User: What is the target, and where does the binder sit?

Advisor: It is a DinB family protein from Chthonomonas. The site is mostly helical, with a hydrophobic patch, a polar stretch and neighbouring loops that carry tryptophans. The structures and binding effects discussed here are all computational predictions, with no experimental measurements behind them.

User: The target sequence is MAQSLLAFLKSQSREAYQSFLREIEAITPQEALYHKHPHWPGQTWGIGQDGSIAGIVYHVAAWKQASLPLLRGEEAVSPMEHPEILPPPSISWPEICSWYREVGAAWCDQLEQLQESDIERNCFFFDENPLPLSRVISEIMLHDVQHASQIEYLRQHLRAEKVTS

The starting 70-residue minibinder is MFEDLSEALRGLDHRDRVRVLAYVFRNNLNNPEGLERITELIRDTGKPEIRREFPLRYDPDDPDDPRFFR

Predicted starting complex, target first:
Amino acid sequence: MAQSLLAFLKSQSREAYQSFLREIEAITPQEALYHKHPHWPGQTWGIGQDGSIAGIVYHVAAWKQASLPLLRGEEAVSPMEHPEILPPPSISWPEICSWYREVGAAWCDQLEQLQESDIERNCFFFDENPLPLSRVISEIMLHDVQHASQIEYLRQHLRAEKVTS
Amino acid sequence: MFEDLSEALRGLDHRDRVRVLAYVFRNNLNNPEGLERITELIRDTGKPEIRREFPLRYDPDDPDDPRFFR
């Protein structure tokens, strides 16, 4: 039988989460704080983003945590307006990793509780027009994959700097 | 259908995976024939064809890209 859209979203979300974990698990606290681009101008758009790997992981965990109520059919509170729902951005690299792991596991566990009829439900996705939950899940999963690509980019530049220094 | 696509996606690096997934999610989620064509394209072609057929709408290396939550 053909795999359903919901089954695909669950599978791809789990793959994205596991891939993200693999990307960060070999990173030391020193590497996590590396800034490839000290002039990286867009950090004002992302919670926690300061141009480092640690900032990227904080950012991804923050938005996934804030989005988790949407999987339960609940309203989500914007972390931009209510930053108190997040841990302090000064938490250590191991604490950020532990937090991402916890949030990602909770996200995947909530996905497993969904039924096919749930993913067409309209959701308010942080100051945007309503979107079906299938789109919300897709965007959160793409968010993981996109930021894993940024982490890979930063790791490659870290290796290149070690060779040339 | 999605199973074959999932297998094909595992062979792509992160950037190419983003290209294909963004296209699939925004254009072809309800189109089995389209999903089959995408799967075959990934399997039959190399990275240049993936990048030509699924151009990025955003730059994953640009932190100012407004593609998400903006």
């Amino acid at each position: 039988m053909a795999q359903s859209l919901l089954a695909f979203l669950k599978s791809q979300s789990r793959e994205a989460y596991q891939s993200f974990l693999r990307e960060i698990e070999a990173i030391t606290p020193q590497e996590a704080l590396y800034h490839k681009h000290p002039h990286w101008p867009g950090q004002t758009w992302g919670i926690g983003q300061d141009g480092s790997i640690a900032g990227i992981v904080y950012h991804v965990a923050a938005w996934k945590q804030a989005s988790l109520p949407l999987l339960r059919g609940e309203e989500a509170v914007s972390p931009m307006e209510h930053p108190e729902i997040l841990p302090p951005p000064s938490i250590s690299w191991p604490e950020i990793c532990s937090w991402y792991r916890e949030v990602g596991a909770a996200w995947c566990d909530q996905l497993e509780q969904l039924q096919e009829s749930d993913i067409e439900r309209n959701c308010f996705f942080f100051d945007e027009n309503p979107l079906p939950l299938s789109r919300v899940i897709s965007e959160i999963m793409l968010h993981d994959v996109q930021h894993a690509s940024q982490i890979e980019y930063l790791r490659q530049h870290l290796r290149a700097e070690k060779v040339t220094s | 259908m999605f199973e074959d696509l999932s297998e094909a996606l595992r062979g792509l690096d992160h950037r190419d995976r983003v290209r294909v997934l963004a296209y699939v999610f925004r254009n072809n989620l309800n189109n089995p024939e389209g999903l089959e064509r995408i799967t075959e394209l990934i399997r039959d072609t190399g990275k240049p064809e993936i990048r030509r057929e699924f151009p990025l709408r955003y730059d994953p290396d640009d932190p100012d890209d407004p593609r998400f939550f903006r």

Would you expect V18H/A22S/F69W in the binder to destabilise the complex?

Advisor: No, the complex is likely much more stable, and this mutant becomes the running best. F69, in the binder's tail loop, hardly reaches the target, whereas W69 packs against target W40, I56 and L154. In helix 2, H18 trades target V145 for L142 and keeps Q146, while S22 still only grazes L142. The larger ring at 69 plausibly buries more hydrophobic surface, though the three mutations share the credit.

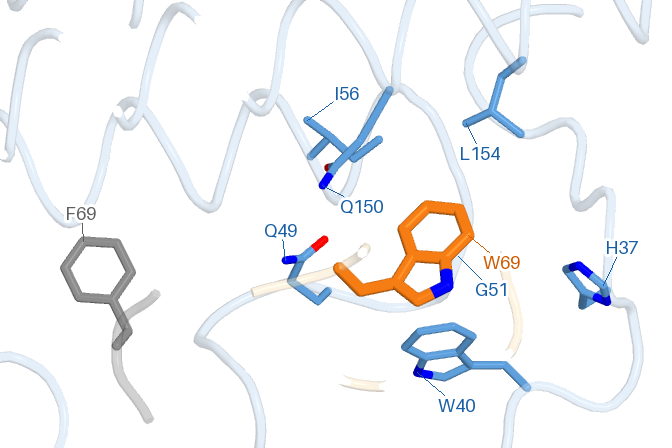
F69W near target W40, I56 and L154, with the old binder overlaid on the new pose, the old side chain gray, the new one orange and target residues blue. The close-ups each come from a single predicted structure, whose polar contacts are dashed; a bond that most other predictions lack is treated as absent in the text.

User: Evaluate M1D/N30Q against that running best: better binder, worse binder, or equivalent?

Advisor: Predicted to be equivalent, so neither mutation is kept. Binder residues 1 to 3 lose backbone hydrogen bonds to target Q3, apparently at little cost. Q30, like N30, only brushes target L5.

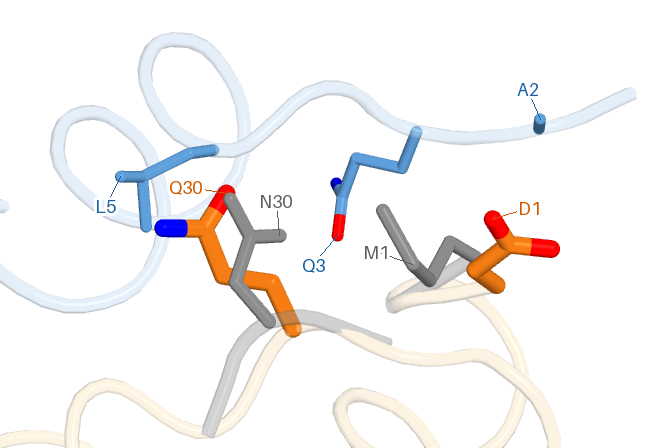
M1D/N30Q with target A2, Q3 and L5.

User: Is R17T/W69S likely to gain or lose affinity?

Advisor: It is likely to lose a great deal. R17 in helix 2 hydrogen-bonds to target Q12, while the shorter T17 rests on V145 instead. S69 touches target W45 but gives up W40, I56 and L154, a surface that serine is probably too small and polar to cover. Either loss could matter.

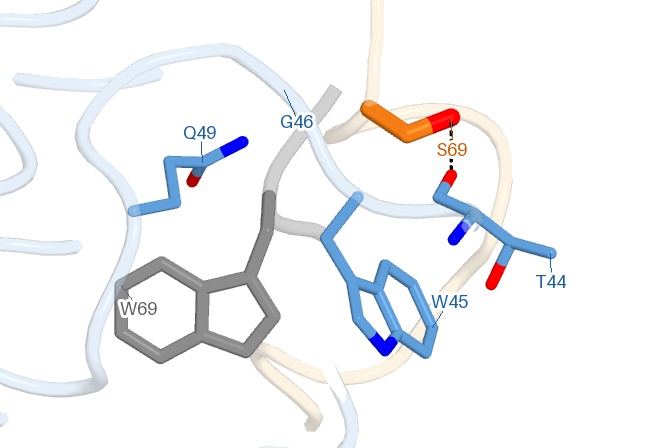
W69S near target T44, W45 and Q49, with the old binder overlaid on the new pose.

User: Does binding rise after L21M/F25V?

Advisor: No, it is predicted to fall, so the running best stands. Both positions are in helix 2. M21 keeps target F8 and adds M141, but V25 retains only S138, where F25 also covers F8, L9 and M141. The smaller side chain probably leaves this patch underfilled.

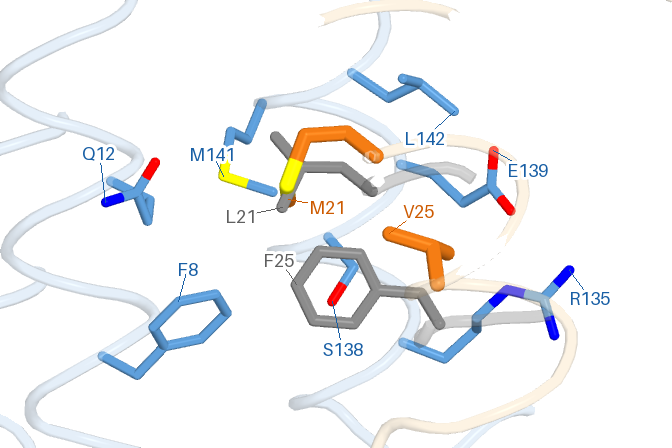
L21M/F25V with target F8, S138 and M141.

User: Rate H14Q/H18N as positive, negative, or null for affinity.

Advisor: Negative, most likely, and it is set aside. H14 in helix 2 hydrogen-bonds to target E23 and packs against A148, S149 and E152. Q14 bonds to S19 instead and keeps only the A148 packing. N18 shifts from target L142 to V145, retaining Q146. These contacts don't single out a cause.

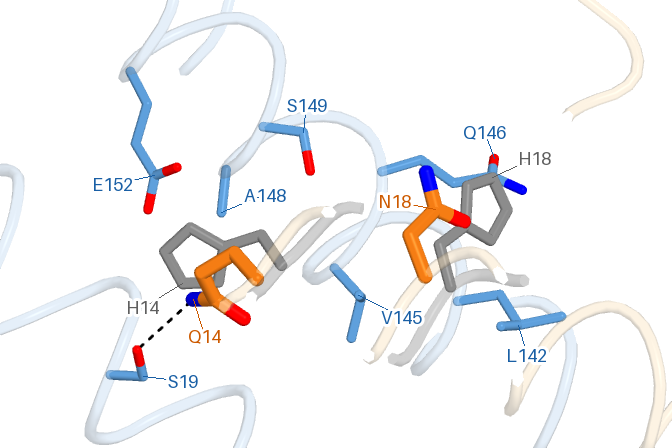
H14Q/H18N with target S19, V145, Q146 and A148.

User: Would F2I/S6T destabilise the complex?

Advisor: Yes, it is likely much less stable. In helix 1, F2 lies across target Q3, S4, L5 and F8, whereas I2 loses S4 and L5 and picks up A7. T6 bonds to target S11 and Q12 in place of Q3. This suggests that the helix shifts, perhaps because both new side chains branch close to the backbone.

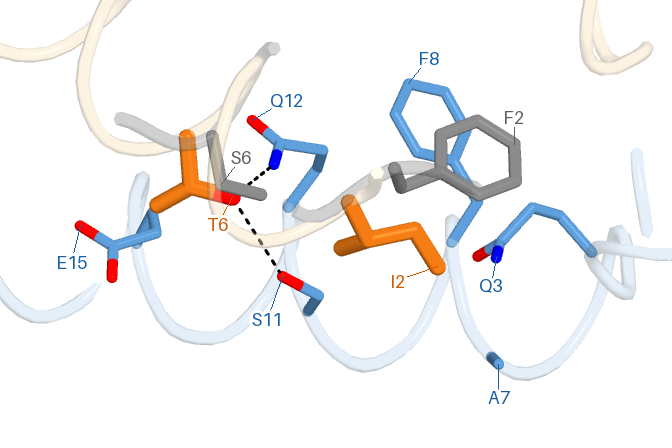
F2I/S6T near target Q3, F8, S11 and Q12, with the old binder overlaid on the new pose.

User: Is E3L/L21E a better, worse or equivalent binder?

Advisor: Predicted to be far worse, with no reliable bound structure. Leucine cannot make the side-chain hydrogen bond that binder E3 forms with the backbone of target Q3. Glutamate at 21 would put a charge where leucine meets target F8, which is probably costly.

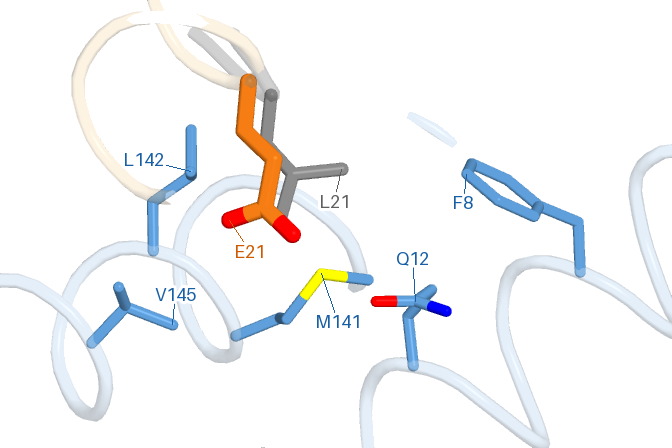
L21E near target F8, M141 and L142, with the mutant overlaid on the earlier design's pose.

User: Should E3A/D64E gain or lose affinity?

Advisor: It is likely to lose affinity, so it isn't kept. A3 holds its backbone bond to target Q3 but lacks the side-chain bond. In the tail, D64 only skims target H37 and E64 finds no stable partner, making position 3 the likelier cause.

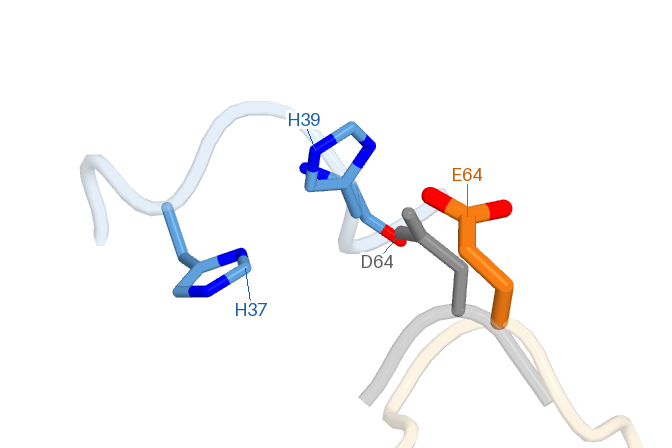
D64E with target H37 and H39.

User: Determine whether binding rises after E3F/P66Y.

Advisor: No, predicted binding falls. F3 gains packing on target M1 but also lacks glutamate's side-chain bond to Q3. In the tail, P66 sits against target W45, while Y66 meets T44 instead. The new rings apparently don't repay what is lost.

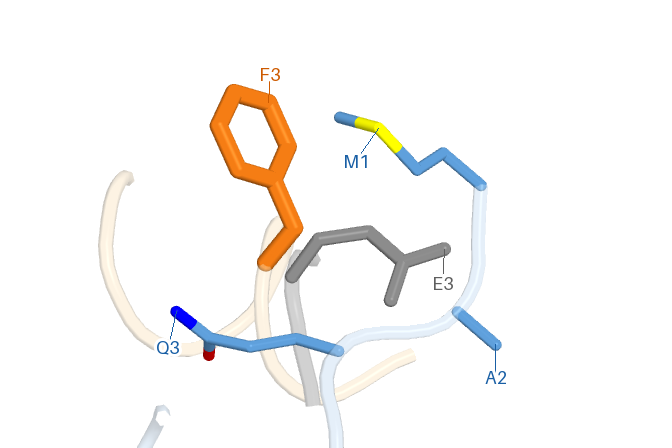
E3F with target M1, A2 and Q3.

User: How does F2Y/R67D rate for affinity?

Advisor: Positive, most likely, and it becomes the running best. Y2 preserves the packing on target Q3, S4, L5 and F8, though the backbone bond to Q3 goes. In the tail, D67 bonds to target Q146 through the backbone, as R67 does. The contacts don't explain the gain.

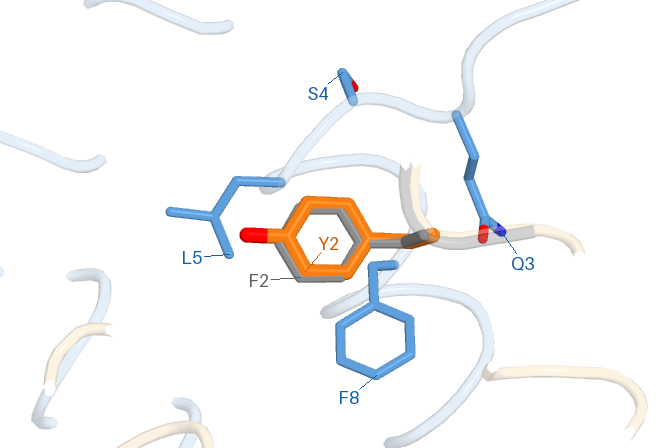
F2Y with target Q3, S4, L5 and F8.

User: Would you expect R15W/R26H/F68E to destabilise the complex?

Advisor: Yes, likely by a large margin. In helix 2, W15 packs more fully on target S149 and Y153. H26 avoids the like charge of target R135 but reduces a salt bridge with E139 to a hydrogen bond. In the tail, E68 loses all steady contact, whereas F68 packs on target Q150 and Y153 and makes backbone bonds to Q146 and Q150. Losing that ring is a plausible main cause.

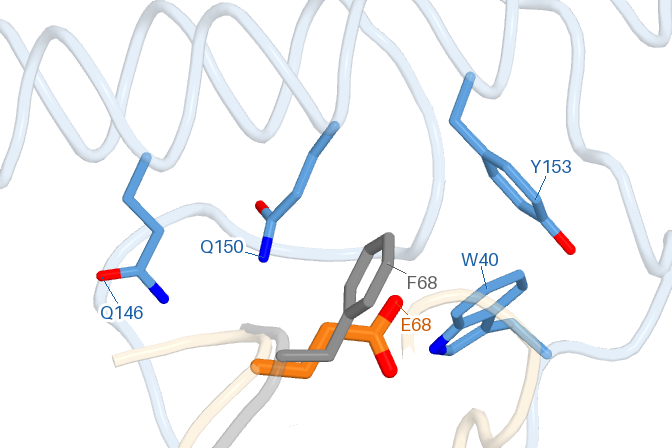
F68E with target Q146, Q150 and Y153.

User: Evaluate H18R/F25W.

Advisor: A far worse binder in the predictions, which settle on no dependable pose. Tryptophan may be too bulky for the space F25 fills among target F8, L9, S138 and M141. Arginine at 18 could also fit poorly beside target L142.

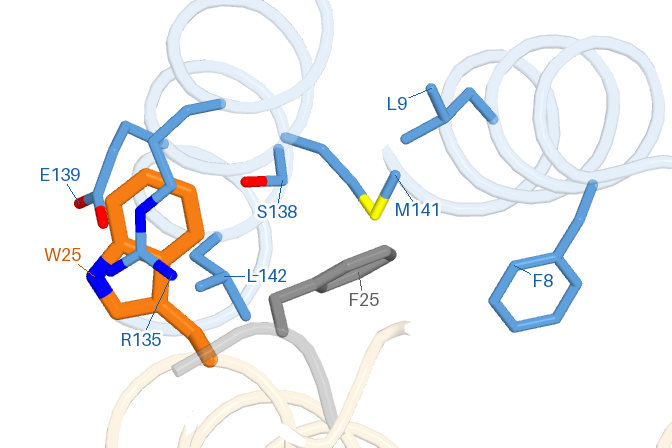
F25W near target F8, L9, S138 and M141, with the mutant overlaid on the earlier design's pose.

User: Assess whether Y2F/H14N/E40R gains or loses affinity.

Advisor: It likely gains, and it becomes the running best. Restoring F2 restores its backbone bond to target Q3. N14 bonds to target S19 instead of E23 and packs on S149, while position 40 in helix 3 has no lasting target contact either way. Q14 also bonds to S19 in a weaker mutant, so that bond alone doesn't explain the gain.

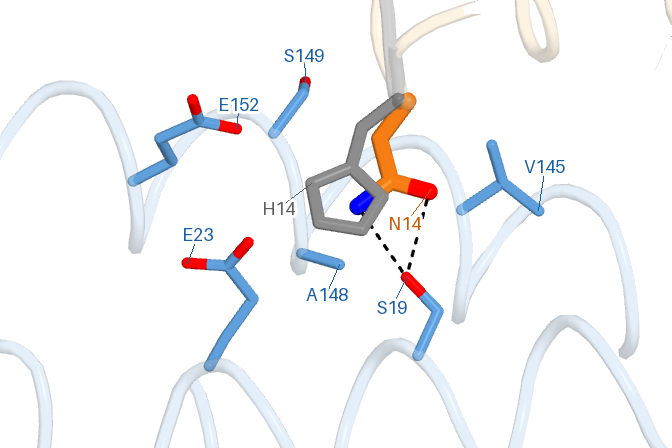
H14N with target S19, E23 and S149.

User: Does binding rise after N30Q/T45S?

Advisor: Yes, it is predicted to rise, giving a new running best. Both are loop positions: Q30 still just grazes target L5, and neither T45 nor S45 steadily touches the target. Binder N14 adds packing on target A148, but the cause is unclear, especially as N30Q brings no gain alongside M1D.

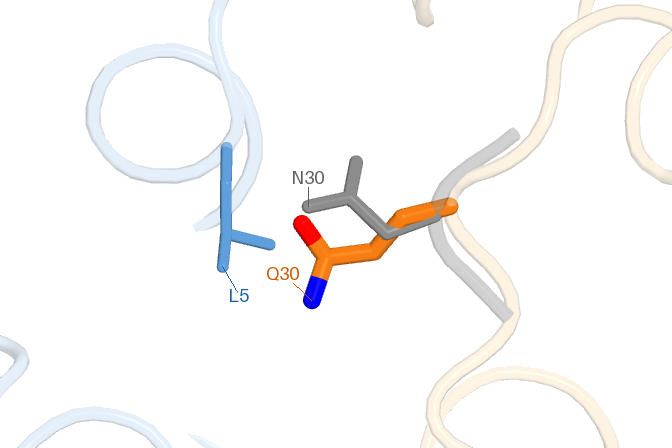
N30Q with target L5.

User: Rate L5V/R17K.

Advisor: Strongly negative, most likely. V5 in helix 1 still touches target F8, but several bonds from the binder's N-terminus to target Q3 disappear. K17, like T17, lies on target V145 without bonding to Q12. This hints that arginine's reach and bonding geometry matter beyond its charge.

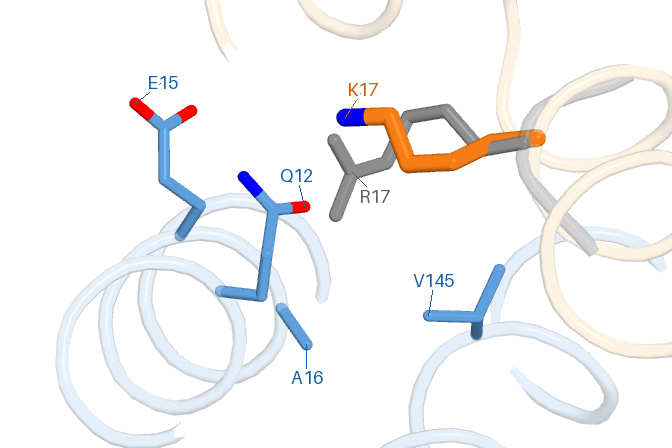
R17K with target Q12, E15 and V145.

User: Would L9T/D64S/R70Y destabilise the complex?

Advisor: Yes, it is likely less stable, so the running best stays. L9 in helix 1 packs on target F8, whereas T9 merely brushes Q12. S64 grazes target P41, where D64 has no steady partner. Y70 keeps the backbone bonds to target H59 and H143 but drops H147. Thinner hydrophobic packing and a looser terminus may both contribute.

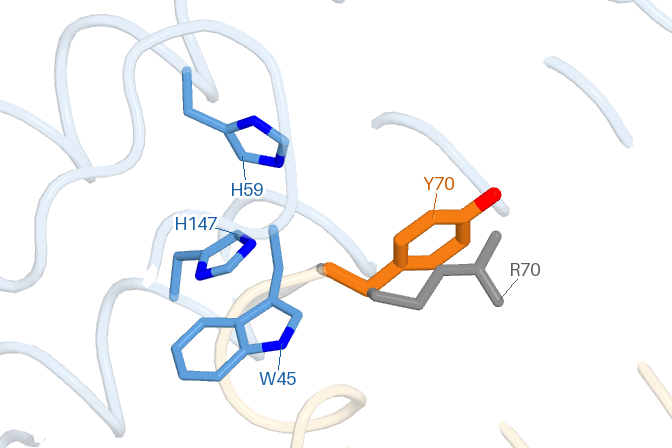
R70Y with target W45, H59 and H147.

User: Is S6A/L9F better, worse or equivalent?

Advisor: Predicted to be far worse. A6 packs on target F8 but cannot make serine's hydrogen bond to Q3. F9 keeps target F8 and adds Q12, yet other N-terminal bonds to Q3 vanish. The extra bulk may displace helix 1.

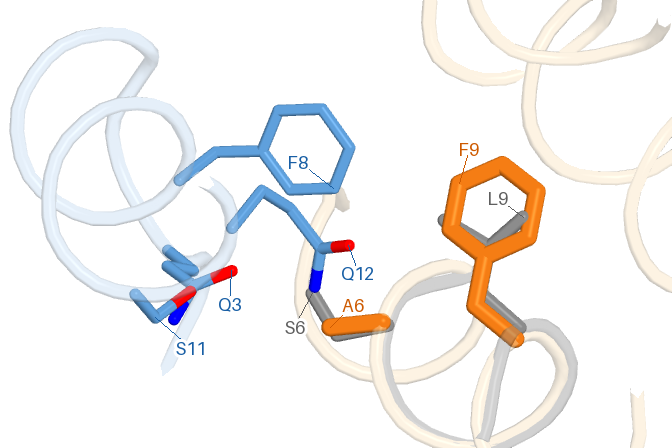
S6A/L9F with target Q3, F8 and Q12.

User: Is F2L/E3Y likely to gain or lose affinity?

Advisor: Likely to lose a lot. L2 keeps target Q3 and F8 but, like I2, misses S4 and L5, suggesting that an aromatic ring spans this surface better. Y3 loses the hydrogen bonds to target Q3 and hardly touches it.

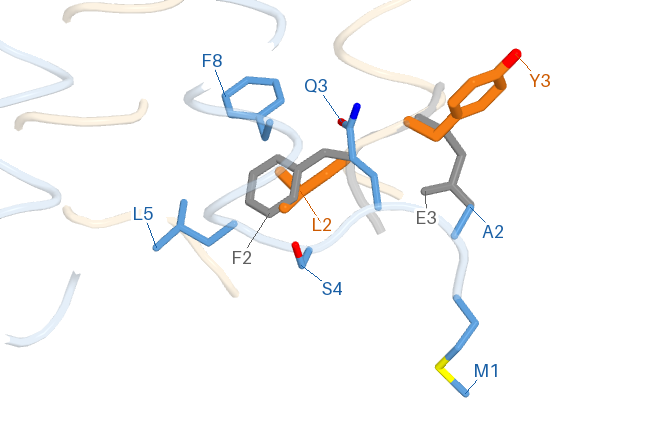
F2L/E3Y with target Q3, S4, L5 and F8.

User: Which design is best overall?

Advisor: It carries H14N/V18H/A22S/N30Q/E40R/T45S/R67D/F69W and is predicted to bind far better than the start, with a confidently modelled interface.

Its sequence is MFEDLSEALRGLDNRDRHRVLSYVFRNNLQNPEGLERITRLIRDSGKPEIRREFPLRYDPDDPDDPDFWR

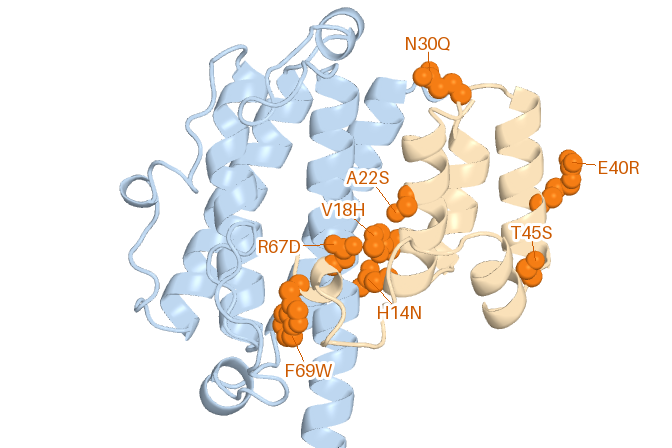
The final complex, with the target pale blue, the binder pale orange and side chains that differ from the start as orange spheres.

User: What does this target want from a binder?

Advisor: The predictions favor hydrophobic cover around target F8, supplied by an aromatic ring at binder position 2, leucines at 5, 9 and 21, and phenylalanine at 25. They also favor an aromatic tail, with binder F68 against target Q150 and Y153, and binder W69 against target W40, I56 and L154.

The favored polar contacts are binder E3 and S6 to target Q3, binder N14 to target S19, and binder R17 to target Q12. Binder H18 rests on target Q146, and the backbone of binder R70 meets target H59, H143 and H147.

The predictions argue against a charge at binder 21 or 68, a smaller or larger side chain at 9 or 25, aliphatic residues at 2, a small polar residue at 69, and replacing E3 or R17. Because every mutant combines mutations, these preferences for individual positions remain inferences.